Designing a nanobody against a Vagococcus thioesterase family protein

The target is a thioesterase family protein from Vagococcus, or possibly one domain of it.

Target sequence: MTYLEKDYLVEPQFSAQAMGSGELAVLATPAIVAFAENTCQKIAQEFLTSQETTVGVFLDVKHLRASAIGGYVKVKARLIERTDTILTYDFEVFENETCLAKGTHRRAIVEIERFMSKLIE

The binder is a nanobody, with three variable loops (CDR1, CDR2 and CDR3) on a supporting framework.

Starting sequence: QVQLQESGGGLVQAGGSLRLSCAASGRISSNYIMGWFRKAPGKEREFVAAIFIFFGDIYYADSVKGRFAFSRDNAKNTVYLQMNSLKPEDTAVYYCVAISVASLMLLASKRNVYWGQGTQVTVSS

The predicted pose of the binder on its target:
Amino acid sequence: MTYLEKDYLVEPQFSAQAMGSGELAVLATPAIVAFAENTCQKIAQEFLTSQETTVGVFLDVKHLRASAIGGYVKVKARLIERTDTILTYDFEVFENETCLAKGTHRRAIVEIERFMSKLIE
Amino acid sequence: QVQLQESGGGLVQAGGSLRLSCAASGRISSNYIMGWFRKAPGKEREFVAAIFIFFGDIYYADSVKGRFAFSRDNAKNTVYLQMNSLKPEDTAVYYCVAISVASLMLLASKRNVYWGQGTQVTVSS
Repeated sequence: MTYLEKDYLVEPQFSAQAMGSGELAVLATPAIVAFAENTCQKIAQEFLTSQETTVGVFLDVKHLRASAIGGYVKVKARLIERTDTILTYDFEVFENETCLAKGTHRRAIVEIERFMSKLIE
Repeated sequence: QVQLQESGGGLVQAGGSLRLSCAASGRISSNYIMGWFRKAPGKEREFVAAIFIFFGDIYYADSVKGRFAFSRDNAKNTVYLQMNSLKPEDTAVYYCVAISVASLMLLASKRNVYWGQGTQVTVSS
């Protein structure tokens, strides 16, 4: 599949205050980034072997509107380009019909065991 | 600062089961990866399984997929590795690892790696 929508409950740990990215108890930009990444990561899994996954290497986001804790937001993401090693996506984030954020994301295809081994070096 | 204590290792016959536990002291926040590596004599340390805490995604090495099951209990700050259908080649010291990723989802930045002391698993034929 090349398109996915996912809903995310905006729990208190996703506030800017809780994540240390701001002083207010509003949905944090880094949490929006995490939601977008999670949705993108679920796209195009059929192009991966059982030994592969993807890791984020680039994300560009415009965080257009603040939003409250306690509700749901929806990420809409689409694979827009694929090479042998890179997947490129665009995404939008909504609260109901209001667009909160939009951007572009790239993920690198990695071999799981090799990547995890390098993380512990 | 995180300290990890493994338990549950031992001697088991081929085809048997063991459950490893790793209790963490200190806070394991959503930006952590928790996992298991193993080291057999004469071999390099090898990845077994890991969970990315933020969304709970779990990954396994191909050699253990379908036989091992990773789980966690957030209330007890503990992760588990259920090892079924054990083979002699699973014999190793199993280490719990926690990796804190200071930079959010990009993994390109600072990280701290915390290791447990290891627990021996021996699978006899």

Numbering runs sequentially along each chain, without an antibody scheme. The site spans two helical stretches of the target, around residues 34–42 and 112–120, plus nearby strands and loops. Every structure and binding outcome here is computed, and none has been measured. Each round makes one mutation in the parent, the best design so far.

Round 1. Q: In CDR2, A50 only grazes the target's M116. Could A50G boost predicted binding? A: No, it is predicted to reduce binding, so the parent stays. The variant cannot be placed on the target with confidence. Glycine removes a methyl group and frees the backbone, which may unsettle the loop.

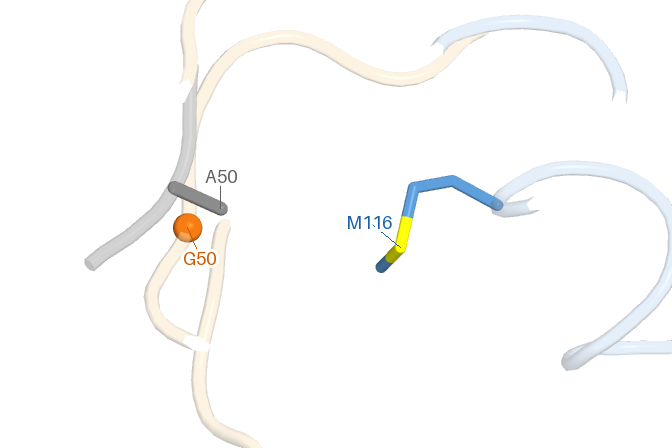
A50G beside the target's M116, with the old side chain in gray, the new in orange and target residues in blue. Here and below, any dashes link polar atoms that lie close in one sampled model; some don't hold up in repeat predictions, and the text doesn't count them.

Round 2. Q: F54, also in CDR2, rests against the target's F14 and A34. Would F54M be worth keeping? A: Yes, predicted binding improves, and this becomes the parent. Methionine merely brushes the target's A34, so the contacts do not explain the gain. A flexible chain may be easier to accommodate than a rigid ring.

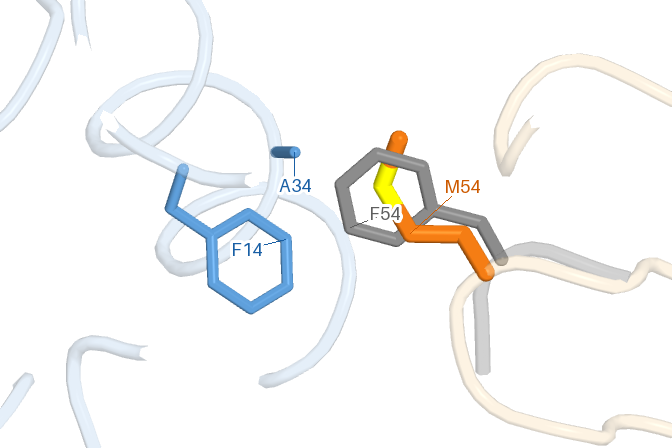
F54M with the target's F14 and A34.

Round 3. Q: L107 in CDR3 lies against the target's F115 and K118. What is the verdict on L107I? A: Neutral, by prediction, and it is not kept. Isoleucine still meets the target's F115 and trades K118 for L119, apparently an even exchange between similar hydrophobic side chains.

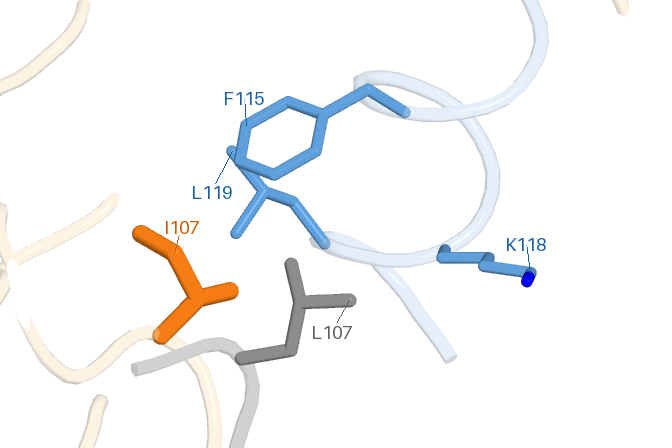
L107I with the target's F115, K118 and L119.

Round 4. Q: F52 in CDR2 presses on the target's M116. Should the F52H variant bind worse than the parent? A: Yes, it is predicted to, and is dropped. Histidine finds no lasting contact, perhaps being too polar for this greasy spot. CDR3 contacts change too: L104 gains the target's V33 and E37, while M105 loses the target's G56.

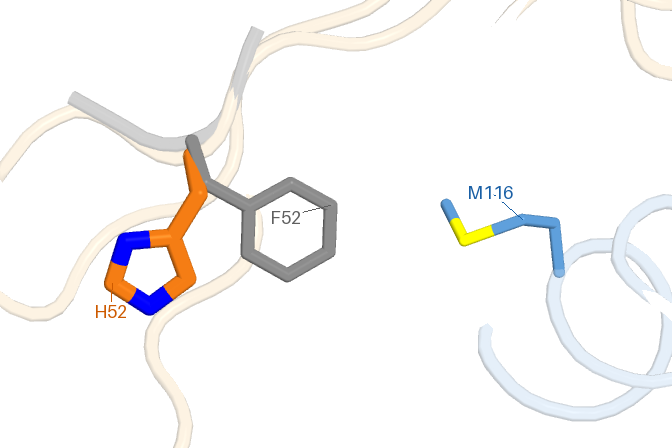
F52H beside the target's M116.

Round 5. Q: K110 in CDR3 has no consistent contact with the target. Is K110E predicted to be the better binder? A: No, it is predicted to be comparable, so the parent stands. Glutamate makes no steady contact either, which probably explains why reversing the charge matters so little.

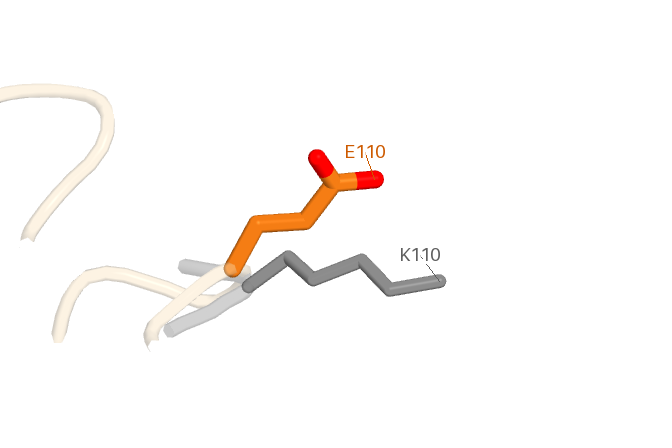
K110E, with no target residue near enough to draw.

Round 6. Q: R111 in CDR3 hydrogen-bonds to the target's backbone at K118, L119 and E121, and leans on L119. Is it true that R111K would impair recognition? A: Not true; modelled recognition stays steady, and the parent is unchanged. Lysine holds none of these contacts reliably, suggesting that they contribute less than their appearance implies.

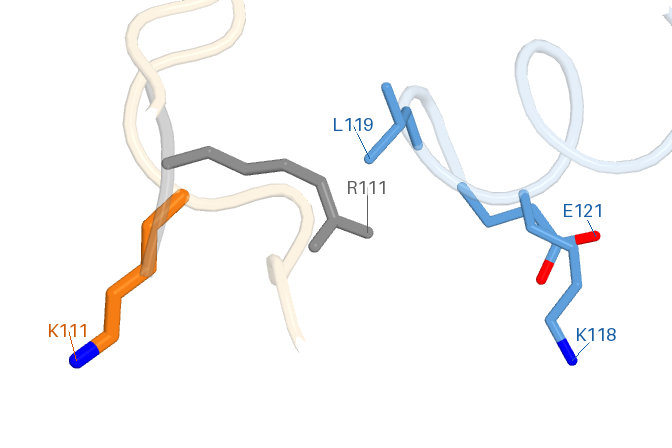
R111K with the target's K118, L119 and E121.

Round 7. Q: F55 in CDR2 nestles among the target's Y8, A34, F35 and N38. Could F55Y strengthen predicted binding? A: No, it is expected to weaken binding and is set aside. Tyrosine lies against the target's E37, N38 and Q41 instead, with hydrogen bonds to the target's R107 and, through backbone, K42. The binder's D57 also gains a bond to the target's Q41. The added hydroxyl seems to drive the ring from a largely hydrophobic pocket, a loss the polar contacts do not repay.

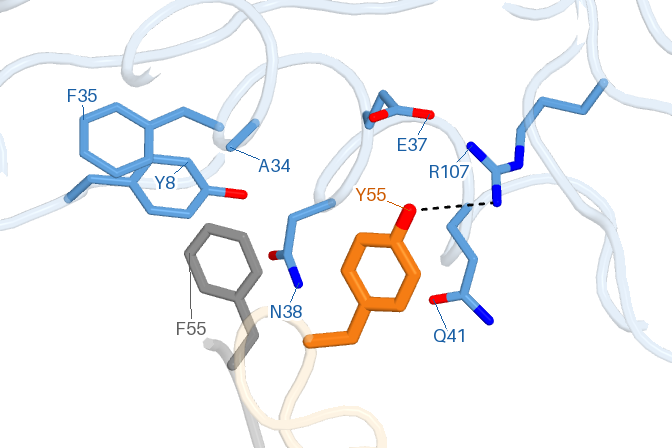
F55Y with the target's Y8, A34, F35, E37, N38, Q41 and R107.

Round 8. Q: Y59 in CDR2 hydrogen-bonds to the target's T53 and packs against both T53 and I112. Would Y59N be worth adopting? A: No, predicted binding declines. Asparagine only skims the target's I112, and the binder's F52 loses the target's M116. This short polar side chain probably offers too little reach or greasy surface to replace the ring.

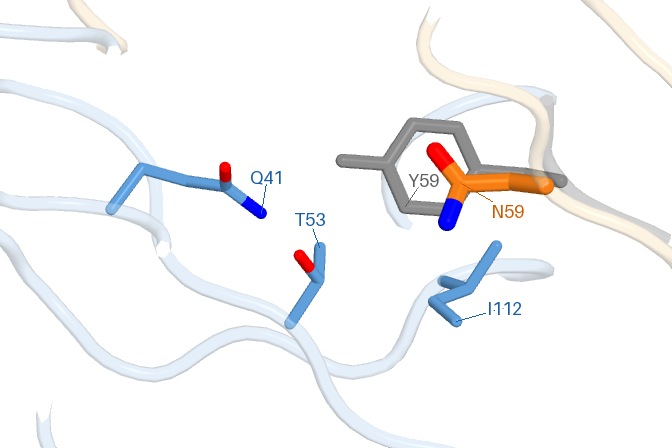
Y59N with the target's Q41, T53 and I112.

Round 9. Q: With Y59 still on the target's T53 and I112, what is the verdict on Y59E? A: Neutral in the prediction, so tyrosine stays. Glutamate, longer than asparagine, preserves the hydrogen bond and the packing, suggesting that a ring is not required. Elsewhere, the binder's D57 gains a hydrogen bond to the target's N38, D62 loses one to the target's Q51, and F52 loses the target's M116.

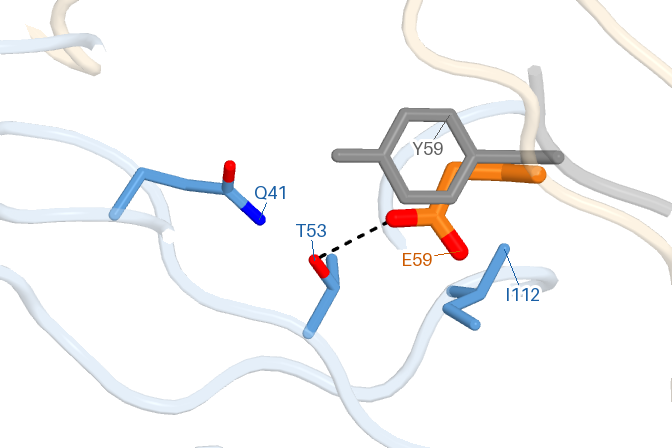
Y59E with the target's Q41, T53 and I112.

Round 10. Q: Should Y59I, replacing that same tyrosine on the target's T53 and I112, bind worse than the parent? A: No, it is predicted to bind better and becomes the parent. Isoleucine gives up the old contacts and settles on the target's M116. The binder's F52 again loses that methionine, and D57 again bonds to the target's N38. Both changes also accompany the neutral glutamate, so isoleucine's own hydrophobic packing is the likelier source of the gain.

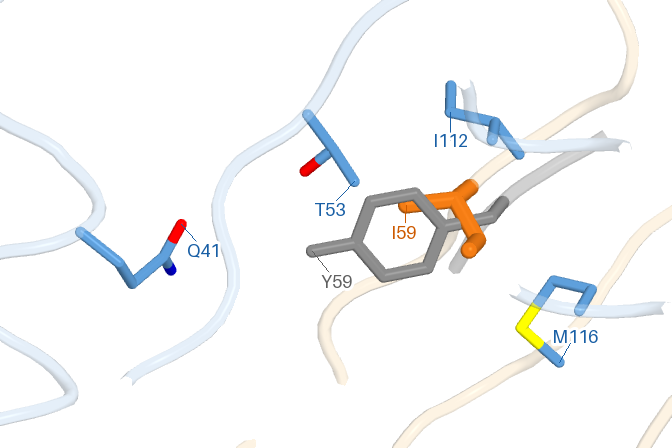
Y59I with the target's Q41, T53, I112 and M116.

Round 11. Q: In this parent, the binder's L107 has no steady hold on the target. Is L107I predicted to be the better binder now? A: No, it is again predicted to be comparable and is not adopted. Isoleucine gains no lasting contact, so there seems little to distinguish the two.

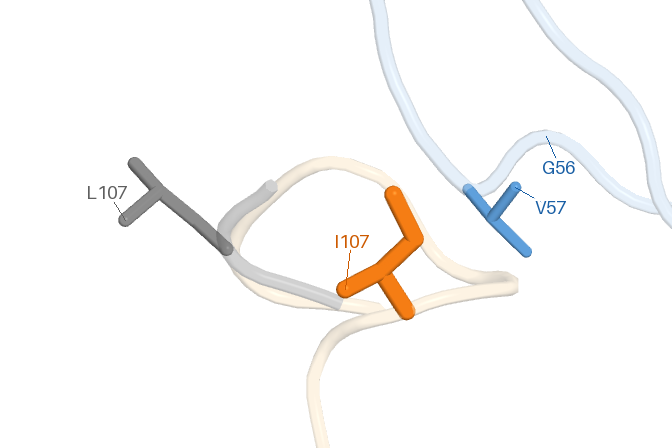
L107I near the target's G56 and V57, with the old binder overlaid on the new pose.

Round 12. Q: D57 in CDR2 forms a salt bridge with the target's K42 and hydrogen bonds with N38 and Q41. Is it true that D57H would impair recognition? A: True, modelled recognition suffers, so aspartate stays. Histidine just brushes the target's Q41, although the binder's L106 picks up the target's F115. Losing the negative charge and its polar network is the likely cost.

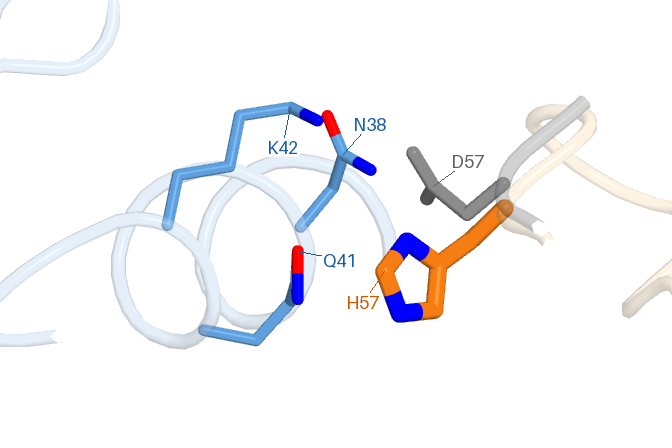
D57H with the target's N38, Q41 and K42.

Round 13. Q: The binder's F55 still sits among the target's Y8, A34, F35 and N38. Could F55Q boost predicted binding? A: No, it is predicted to reduce binding sharply and is discarded. Glutamine makes only a hydrogen bond to the target's E37, and the binder's D57 loses its bond to the target's N38. A polar amide seems a poor substitute for a ring filling this pocket.

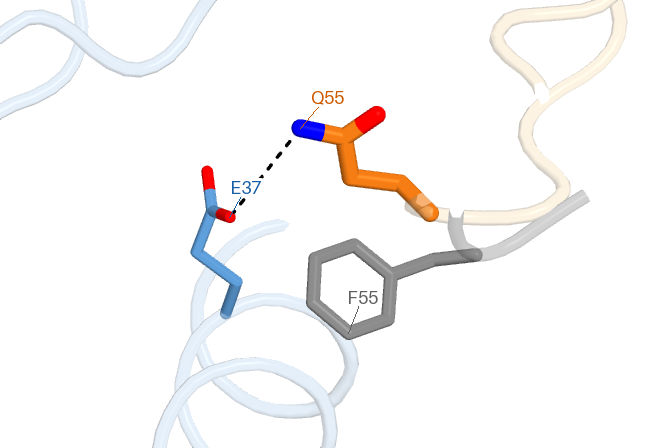
F55Q near the target's E37, with the old binder overlaid on the new pose.

Round 14. Q: V113 in CDR3 touches the target's I120. Would V113I be worth keeping? A: Not especially; predicted binding barely changes, and valine stays. Isoleucine keeps the contact, while the binder's F47 loses the target's E113. A slightly larger branched side chain appears to do the same job.

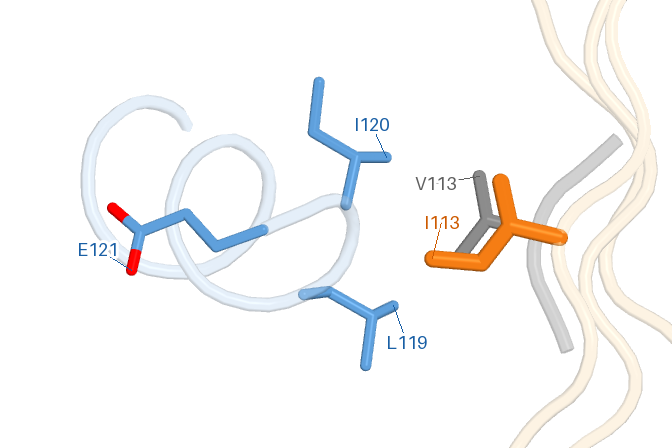
V113I with the target's L119, I120 and E121.

Round 15. Q: With the binder's F55 against the target's Y8, A34, F35 and N38, what is the verdict on F55Y in the present parent? A: Strongly detrimental, by prediction, so it is rejected. Tyrosine retains the target's A34 and N38 but loses the aromatic Y8 and F35. The binder's M54 and L106 gain packing on the target's A34 and F115, respectively, without rescuing it. Again, the pocket seems to disfavor a polar tip.

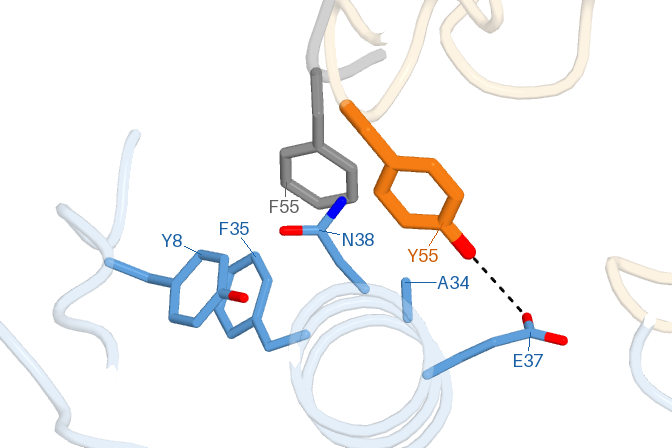
F55Y with the target's Y8, A34, F35, E37 and N38.

Round 16. Q: M34 in CDR1 makes no regular contact with the target. Should M34L bind worse than the parent? A: No, it is expected to bind about as well, and the parent remains. Leucine also stays clear of the target, so this conservative swap probably leaves the interface alone.

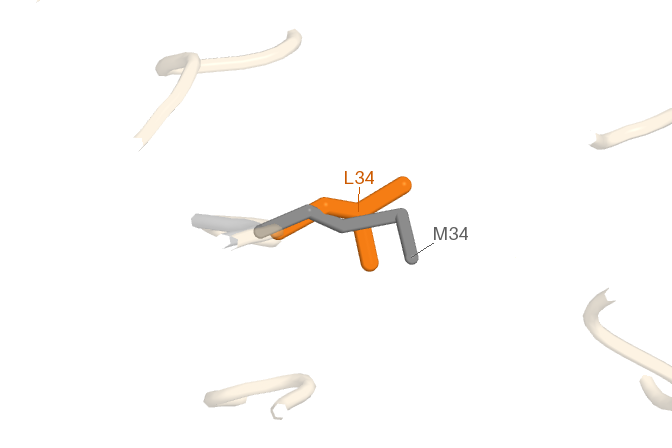
M34L, with no target residue close enough to show.

Round 17. Q: The binder's V113 still rests on the target's I120. Is V113M predicted to be the better binder? A: No, it is predicted to be worse and is dropped. Methionine keeps that contact, and the binder's M54 gains the target's A34. The binder's F47 loses the target's E113, and R111 loses its bond to the target's K118 backbone. Both losses were tolerated earlier, so they explain little; a compact, branched side chain may simply fit better.

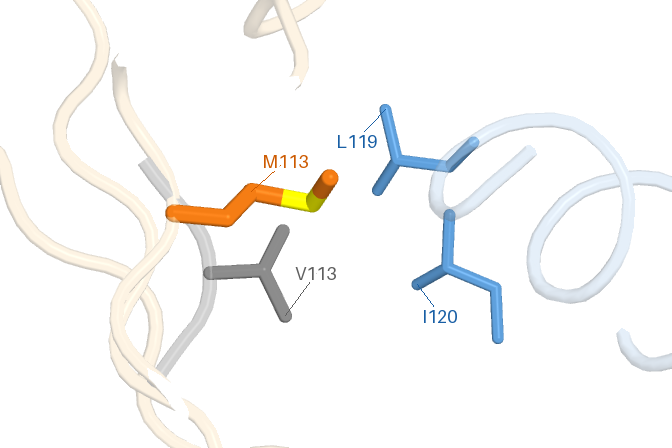
V113M with the target's L119 and I120.

Round 18. Q: S30 in CDR1 has no stable contact with the target. Is it true that S30I would impair recognition? A: Not true; modelled recognition improves, and the mutation is kept. Isoleucine packs against the target's Q13 and F14, probably adding hydrophobic contact that the small, polar serine cannot supply.

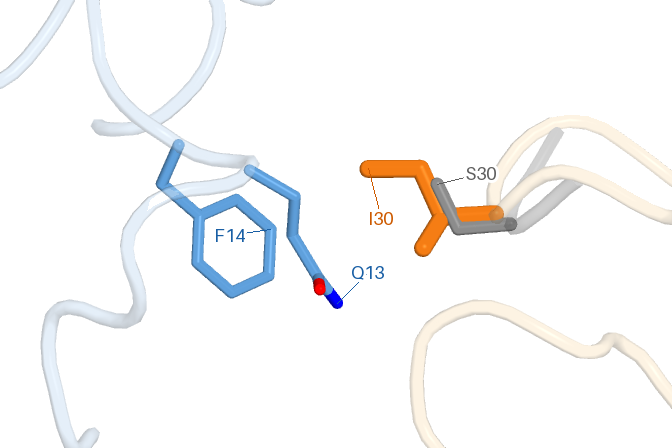
S30I with the target's Q13 and F14.

The best design overall is S30I+F54M+Y59I. It is predicted to bind far better than the starting nanobody, with moderate confidence in the modelled interface.

Final sequence: QVQLQESGGGLVQAGGSLRLSCAASGRISINYIMGWFRKAPGKEREFVAAIFIMFGDIIYADSVKGRFAFSRDNAKNTVYLQMNSLKPEDTAVYYCVAISVASLMLLASKRNVYWGQGTQVTVSS

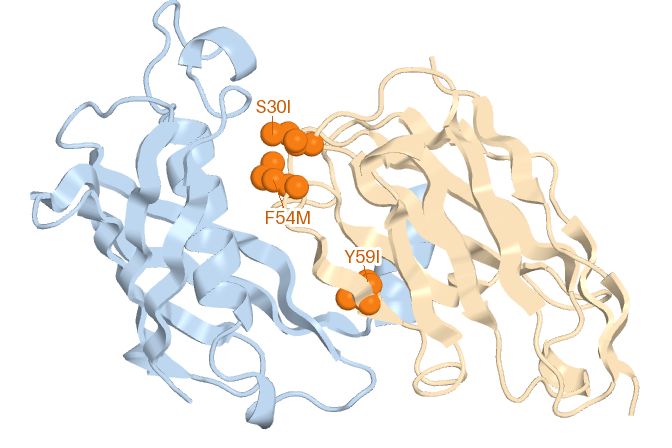
The final complex, with the target in pale blue, the binder in pale orange and the side chains that differ from the start as orange spheres.

What does this target want from a binder? The predictions favor hydrophobic packing on both helical stretches, supported by a well-placed charge. At the first, they favor phenylalanine at binder position 55, among the target's Y8, A34, F35 and N38, and aspartate at 57, facing the target's K42. Nearby, isoleucine at 30 and methionine at 54 both meet the target's F14 in the final model.

At the second stretch, the predictions favor isoleucine at binder position 59, on the target's M116, and valine or isoleucine at 113, on the target's I120. The binder's F37, F47, I99 and W115 also cover this greasy patch, though their contributions are untested.

The predictions argue most strongly against polar replacements for the binder's F55, even tyrosine. They also disfavor glycine at 50, histidine at 52 or 57, asparagine at 59 and methionine at 113. The swaps tried at binder positions 34, 107, 110 and 111 make little predicted difference. Across these rounds, the models favor nonpolar side chains that fit their patch over extra hydrogen bonds.